Designing a minibinder against arsenate reductase ArsC

The starting binder lays a β-sheet over a helix near the C-terminus of ArsC from Desulfocapsaceae, the residues just beyond that helix, and part of a neighboring strand. All structures and binding outcomes described here come from computation, and none has been measured.

Target sequence: MLDVLIVSDYNFGKNMIAKAYLKALGSDYFTVECAGFEPGPLNPLVTIIMKLDGFDLSNCDSPCSVFDLFEKGKRYDIVITICSKRLDEKCPDFPGQLLRLHWGHSDPDKIVESRIDRIQQTRIMRDGIKTEVINFIKAYREGEFSELR

Starting binder: SDPDSPYRLSARERDGRIRVRVTPDGNTIFILVRRRLPRRFDPLAYFSNGSGGTARLRPRRPGLYEVVAVVITRDGEIHRLRETVRARRR

Predicted starting complex, target first:
């Protein structure tokens, strides 16, 4: 089992989306934890669109700070950031880290003028993260990450 | 790279940065950039971009870098592309 940390800002919920799919689809290979850079409210649209795909995230507002995990000496084999490049540069390198990925995704809250458009942009963000996770698992299974053995 | 592949990888160093581009877009692309050492690779960065097959990074050391792009199509096919680029910073 490989230990995966997924890091993003709390208020967009990208880390929880990625965790949900990676845990559901990759549980034979990965143990998955979430962290955030800065505290913030969970985007309620994330809870809504994830429930439509069968995931109940209604009680998932407790991820630790990535900096607290680092100060505690936590170890992770794989660290994935879903954030701006600037925030990615602030994420520490954890003990035992074998693979580091930066997944850049658009922030849907910056684009929309209406609630319907915001829901659609959140769904697009979710679909992109879901696809990324599926393909990450596939690449892992096919041996494309040689650092992971 | 494979001349029959529909995908192309370019990797260039300019002003202390390695810029990577994979074309065409529309697929999941993992870009793996590592510094080449005599017995191993020194991991530098791994990227996935959901929108365009590009990566840009600042290598911390001069030397020879291997850039691997893993392209995963909607049909689930995997295409692997490889390039070498030299970073010429102090």
């Amino acid at each position: 089992m490989l230990d995966v940390l997924i890091v993003s800002d709390y208020n967009f919920g990208k880390n929880m989306i990625a965790k949900a799919y990676l845990k559901a689809l990759g549980s034979d290979y990965f143990t998955v934890e979430c962290a955030g850079f800065e505290p913030g409210p969970l985007n309620p649209l994330v809870t809504i669109i994830m429930k439509l795909d069968g995931f109940d995230l209604s009680n998932c507002d407790s991820p630790c700070s990535v900096f607290d995990l680092f100060e505690k000496g936590k170890r992770y084999d794989i660290v994935i950031t879903i954030c701006s490049k600037r925030l990615d540069e602030k994420c520490p390198d954890f003990p035992g880290q074998l693979l580091r990925l930066h997944w850049g995704h658009s922030d849907p809250d910056k684009i929309v003028e209406s609630r319907i458009d915001r829901i659609q942009q959140t769904r697009i963000m979710r679909d992109g993260i879901k696809t990324e996770v599926i393909n990450f698992i596939k690449a892992y299974r096919e041996g494309e990450f040689s650092e992971l053995r | 790279s494979d001349p029959d592949s529909p995908y192309r990888l370019s990797a260039r160093e300019r002003d202390g940065r390695i810029r990577v581009r994979v074309t065409p877009d529309g697929n999941t692309i993992f870009i793996l950039v590592r510094r080449r050492l005599p017995r191993r690779f020194d991991p530098l960065a791994y990227f996935s971009n959901g929108s365009g097959g590009t990566a840009r990074l600042r290598p911390r050391r001069p030397g020879l870098y291997e850039v691997v792009a893993v392209v995963i199509t909607r049909d689930g096919e995997i295409h692997r592309l490889r390039e070498t680029v030299r970073a010429r910073r102090r």

Every mutation is in the binder, and each candidate is compared with the working design, the best one so far. Residues mentioned with numbers up to 80 belong to the binder, and those from 85 upward to the target.

1. What happens when Ser48Asn in strand 4 is combined with Ile72Leu in strand 6? Predicted affinity is much lower, so the starting design stays. Ser48 grazed the target's His102, and Ile72 rested against Asn135. The candidate cannot be placed reliably on the target, leaving it unclear why such modest changes cost so much.

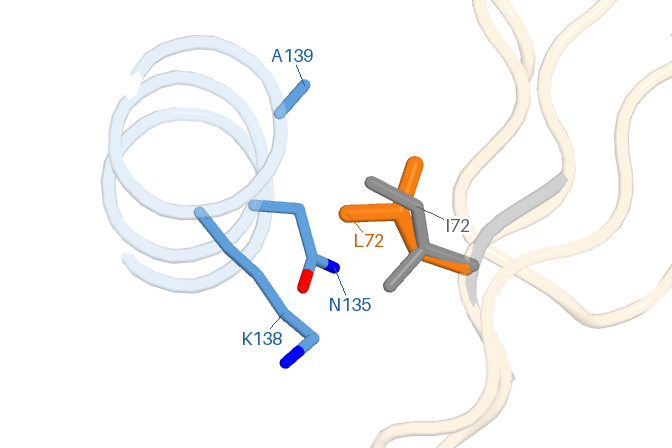
Ile72Leu is overlaid on the earlier complex near Asn135, Lys138 and Ala139, with the old side chain gray, the new one orange and target residues blue. Each close-up shows one of several predicted models, with close polar atoms joined by dashes; only those that persist from model to model count as bonds in the text.

2. How does the binder fare with Phe30Leu in strand 3 and Val70Ala in strand 6? Predicted affinity falls sharply, and the pair is dropped. Phe30 lay against the target's Asn135, Phe136, Ala139 and Phe145, while Val70 touched Glu144. No dependable complex emerges, perhaps because the smaller side chains leave this surface poorly filled.

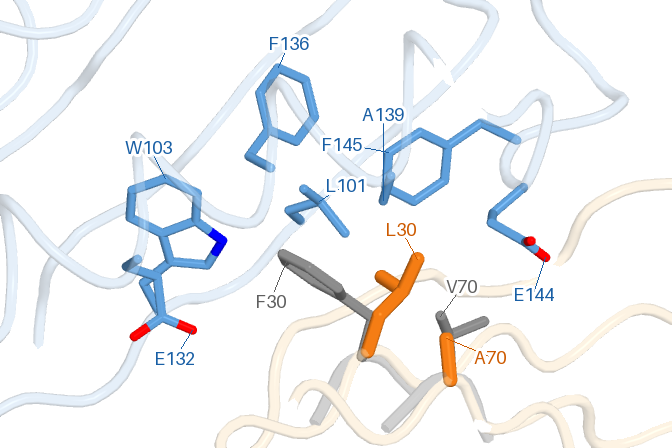
Phe30Leu and Val70Ala are overlaid on the earlier complex near Phe136, Ala139, Glu144 and Phe145.

3. What about Thr28Tyr with Phe30Ile, both in strand 3? This candidate is rejected, with far lower predicted affinity and an uncertain placement. Thr28 hydrogen-bonded to the target's Asn135. A long tyrosine may be unable to repeat that bond, and isoleucine lacks the flat ring of Phe30.

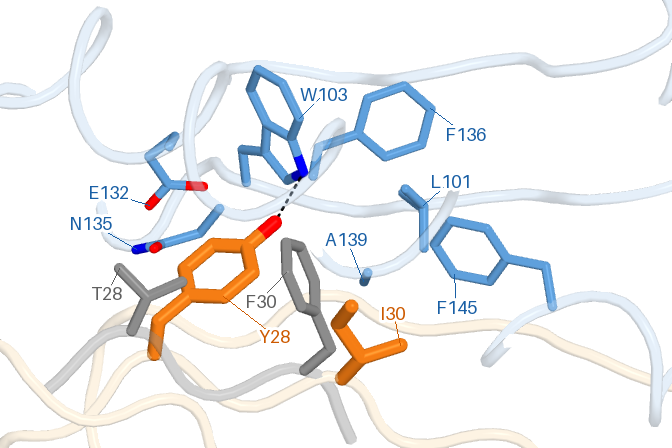
Thr28Tyr and Phe30Ile are shown with Asn135, Phe136, Ala139 and Phe145.

4. Where do Ala45Ile in strand 4 and Ile78Ala in strand 7 lead? They give a much lower predicted affinity and are set aside. Ala45 only brushed the target's Arg100, whereas Ile78 lay against Lys138, Glu142 and Glu144. The new arrangement is unresolved, but alanine plausibly covers too little of those long side chains.

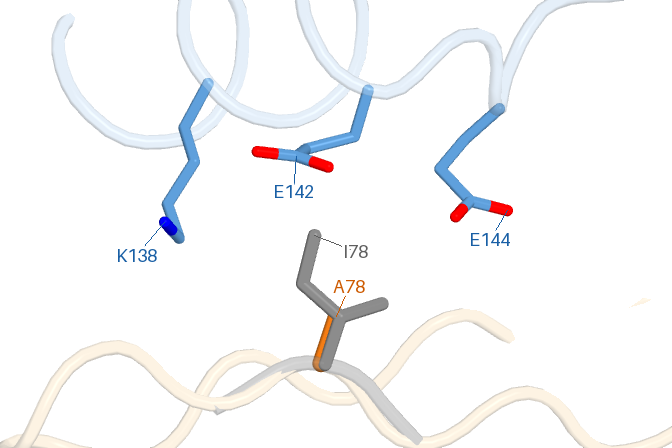
Ile78Ala is overlaid on the earlier complex beside Lys138, Glu142 and Glu144.

5. What follows from Tyr46Ser and Ser48Asp, both in strand 4? Predicted affinity is higher, and this becomes the working design. Both positions previously just skimmed the target. Now the backbone of Ser46 pairs with the target's Arg100 and His102, while its side chain hydrogen-bonds to the Arg100 backbone and the residue nestles against Leu101. Asp48 continues the pairing with His102 and Gly104 and touches Trp103, despite lying near the like-charged Glu132. Removing the bulky tyrosine may let the two strands close up, although the mutations are not tested separately.

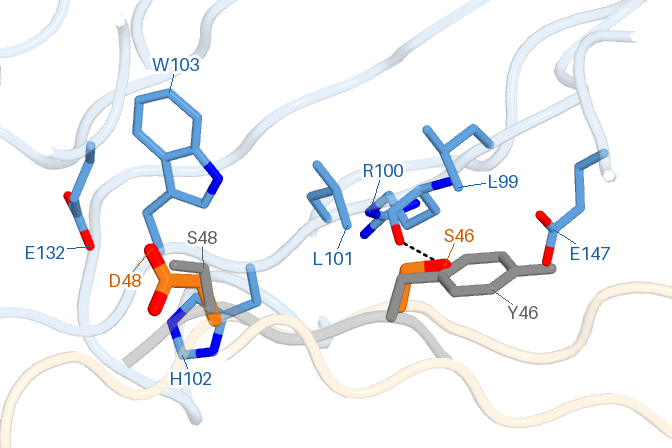
Tyr46Ser and Ser48Asp are shown with Arg100, Leu101, His102, Trp103 and Glu132.

6. How do Phe30Leu and the loop mutation Pro43Val compare with that design? Predicted affinity is far lower, and neither is kept. Phe30 had come to reach the target's Leu101 and Trp103 as well, while Pro43 lightly touched Leu98 and Glu147. With no trustworthy complex, lost ring contact and altered loop shape are both possible causes.

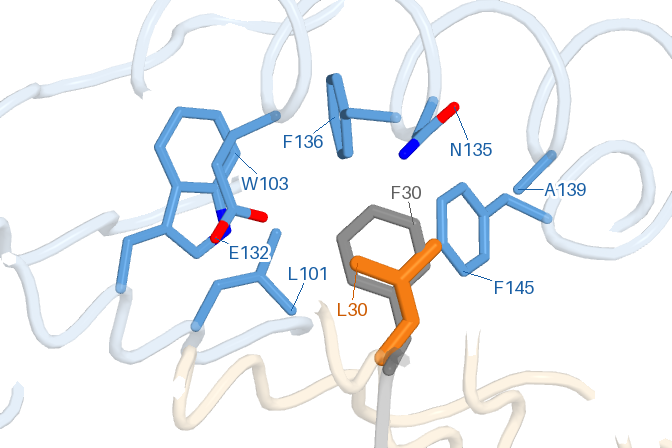
Phe30Leu is shown among Leu101, Trp103, Phe136 and Phe145.

7. What is the effect of Ala45Arg with Ser46Ala in strand 4? The pair gives higher predicted affinity, and both mutations carry forward. Arg45 lies against the target's Arg100, which alanine scarcely reached, although their charges match. Ala46 gives up the serine's side-chain hydrogen bond but keeps the backbone pairing and the Leu101 contact, so the hydroxyl appears dispensable. Nearby, the binder's Leu44 gains a backbone bond to Leu98, and this longer pairing may contribute.

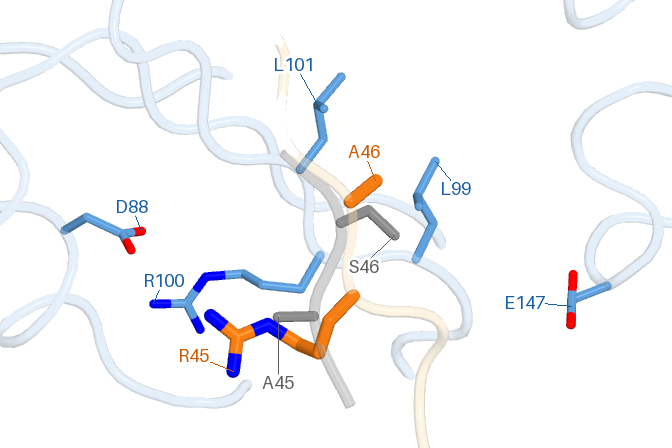
Ala45Arg and Ser46Ala are shown with Asp88, Arg100 and Leu101.

8. How does the design respond to Phe30Arg in strand 3 and Leu44Tyr in strand 4? There is a steep drop in predicted affinity, so the working design stands. Leu44 paired with the target strand and contacted Leu99, Phe145 and Glu147. The candidate finds no convincing position: tyrosine may crowd that spot, and arginine would bring charge into the largely nonpolar patch under Phe30.

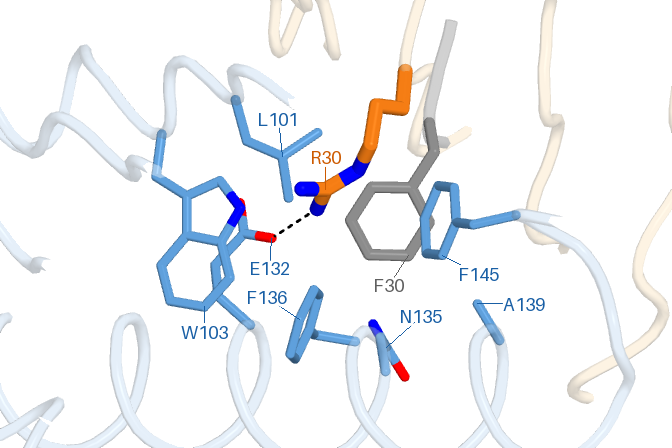
Phe30Arg is shown with Leu101, Phe136, Ala139 and Phe145.

9. What comes of Asp48Ser in strand 4 together with Ile78Tyr in strand 7? Predicted affinity is higher, making this the working design. Ser48 keeps the backbone pairing and hydrogen-bonds to the target's Glu132, where aspartate faced a like charge. Tyr78 retains isoleucine's contacts with Lys138 and Glu142 and adds a hydrogen bond to Glu144. The binder's Arg45 also gains a salt bridge to Asp88. Both new side chains suit acidic neighbors, but their shares cannot be separated.

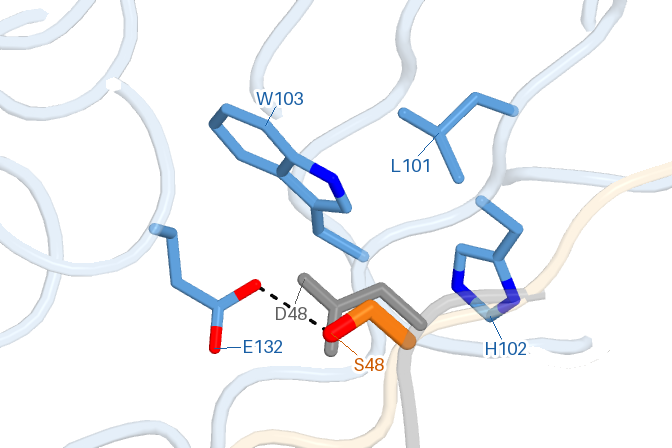
Asp48Ser is shown with His102, Trp103 and Glu132.

10. What do Thr28Ile in strand 3 and Tyr78Phe in strand 7 do? They lower predicted affinity and are discarded. Each removes a hydroxyl. Ile28 loses steady contact with the target, including the bond to Asn135, and Phe78 keeps Lys138 and Glu142 but loses Glu144. New salt bridges from the binder's Arg17 and Arg56 to Glu89 apparently do not compensate.

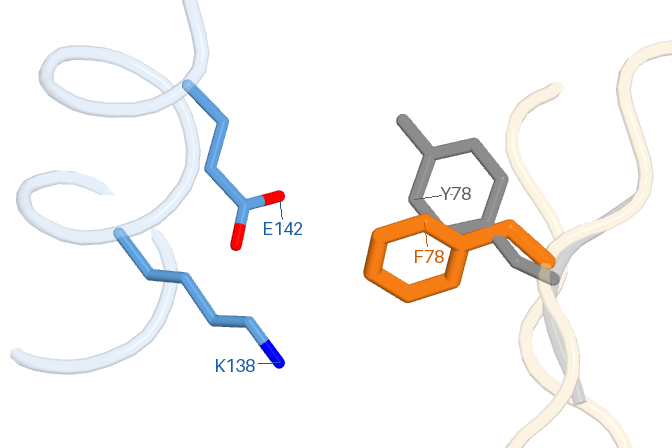
Tyr78Phe is shown near Lys138 and Glu142, with the old binder overlaid on the new complex.

11. And if Phe30Tyr in strand 3 accompanies Tyr78Val in strand 7? Predicted affinity comes out lower, leaving the working design in place. Tyr30 still occupies the nonpolar patch and adds hydrogen bonds to the target backbone at Asn135 and Phe136. Val78, however, leaves Lys138 and Glu142 and only grazes Glu144. That loss could explain the result, though a cost from burying the Tyr30 hydroxyl is also possible.

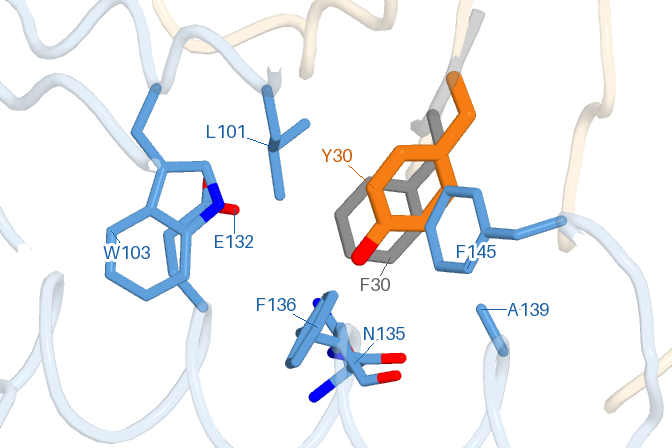
Phe30Tyr is shown with Leu101, Asn135, Phe136 and Ala139.

12. How does strand 4 take Leu44Ser with Ala46Leu? Predicted affinity is much lower, and the candidate is dropped. Both positions had paired with the target strand, and neither now holds a lasting contact. Serine probably cannot replace leucine against Leu99 and Phe145, while a leucine at 46 may push the backbones apart.

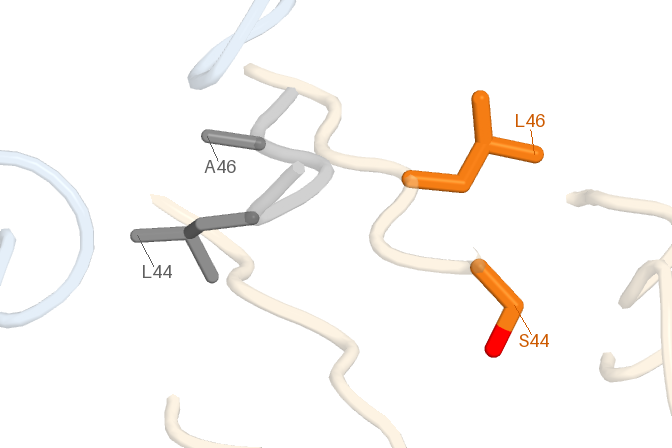
Leu44Ser and Ala46Leu are shown with the old binder overlaid on the new complex and no target residue near enough to draw.

13. What if Ala46Leu comes with Ser48Phe instead? Far lower predicted affinity rules this pair out, and no reliable complex forms in the model. The small original residues sat against the target's Leu101 and Trp103. Larger ones may obstruct strand pairing, and phenylalanine cannot supply the hydrogen bond to Glu132.

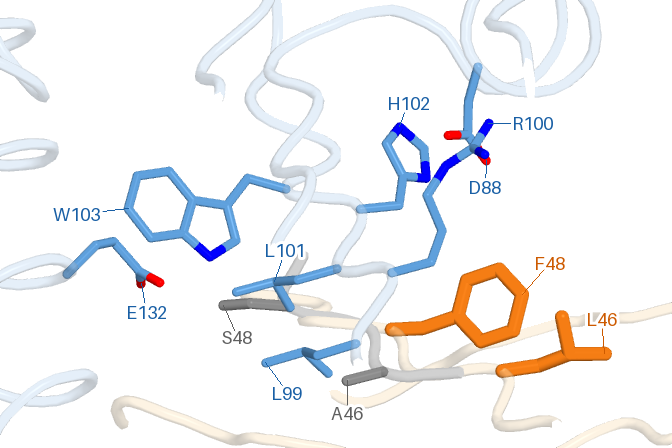
Ala46Leu and Ser48Phe are overlaid on the earlier complex beside Leu101, His102, Trp103 and Glu132.

14. What results from Arg60Lys in a loop and Ile72Lys in strand 6? Predicted affinity plunges, and neither mutation is adopted. Arg60 formed a salt bridge with the target's Asp93, which lysine could in principle preserve. Lys72 replaces a nonpolar contact on Asn135 with a charge, making it the likelier cause, but the placement is too uncertain to tell.

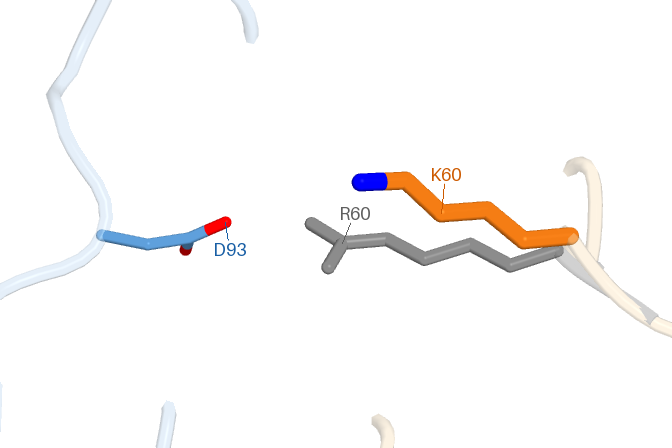
Arg60Lys is overlaid on the earlier complex next to Asp93.

15. How does Arg45Glu in strand 4 perform alongside Tyr78Phe in strand 7? The candidate has lower predicted affinity and is not retained. Glu45 still touches the target's Arg100 and gains a hydrogen bond to His102, but the salt bridge to Asp88 is gone. Phe78 makes no persistent contact. Either loss could account for the decline.

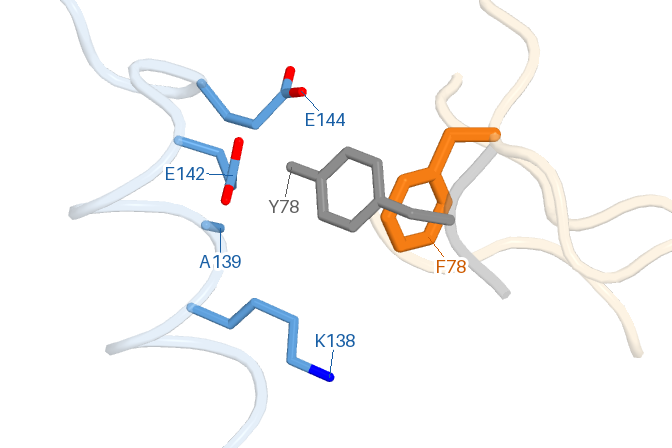
Tyr78Phe is shown with Lys138, Glu142 and Glu144.

16. What happens with Ala46Asp in strand 4 and Ile72Asp in strand 6? Predicted affinity is far lower, so the working design is unchanged. The original side chains met the target's Leu101 and Asn135. The model cannot settle on a complex, possibly because two carboxylates would shed water without finding positive partners.

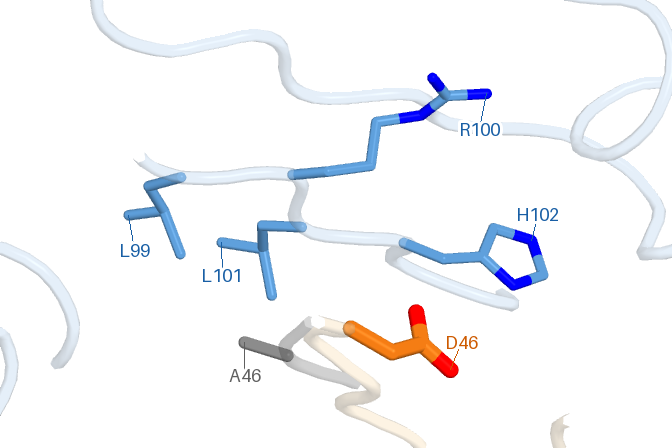
Ala46Asp is overlaid on the earlier complex beside Leu99, Arg100, Leu101 and His102.

17. Where do Phe47Met in strand 4 and Tyr78Trp in strand 7 leave the binder? Predicted affinity is lower, and both are set aside. Phe47 rested on the target's His102, which methionine only brushes. Trp78 contacts Asn135, Lys138 and Ala139 but loses Glu142 and Glu144, and the Arg45 salt bridge to Asp88 disappears. This suggests that a larger ring does not replace the tyrosine's fit.

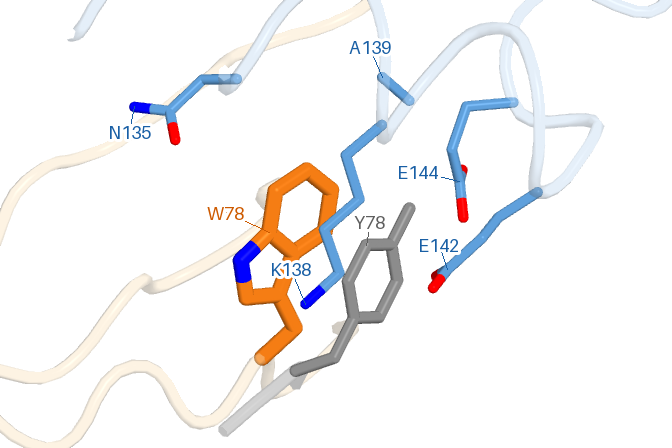
Tyr78Trp is shown with Asn135, Lys138, Ala139, Glu142 and Glu144.

The best design overall is candidate 9, with a confidently modelled interface and much higher predicted affinity than the start. Its net mutations are Ala45Arg, Tyr46Ala and Ile78Tyr, since position 48 returns to serine.

Final binder: SDPDSPYRLSARERDGRIRVRVTPDGNTIFILVRRRLPRRFDPLRAFSNGSGGTARLRPRRPGLYEVVAVVITRDGEYHRLRETVRARRR

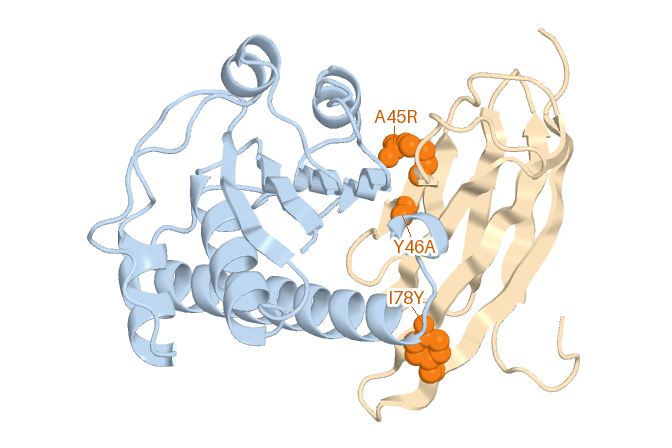
The final complex shows the target in pale blue and the binder in pale orange, with side chains that differ from the start as orange spheres.

The predictions favor a binder that pairs its fourth strand with the target backbone from Leu98 to Gly104 while covering the adjacent helix. Because mutations come in pairs, individual preferences remain inferences. Along that strand, they point to leucine at 44, arginine at 45 to reach Asp88, a small residue at 46, phenylalanine at 47 against His102, and a small hydrogen-bond donor at 48 for Glu132.

Over the helix, the predictions favor phenylalanine at 30 on the nonpolar patch, threonine at 28 and isoleucine at 72 against Asn135, and tyrosine at 78 spanning Lys138 and Glu142 with its hydroxyl on Glu144. They argue against bulk at 46 or 48, charge at 30, 46 or 72, and losing either the ring at 30 or the hydroxyl at 78.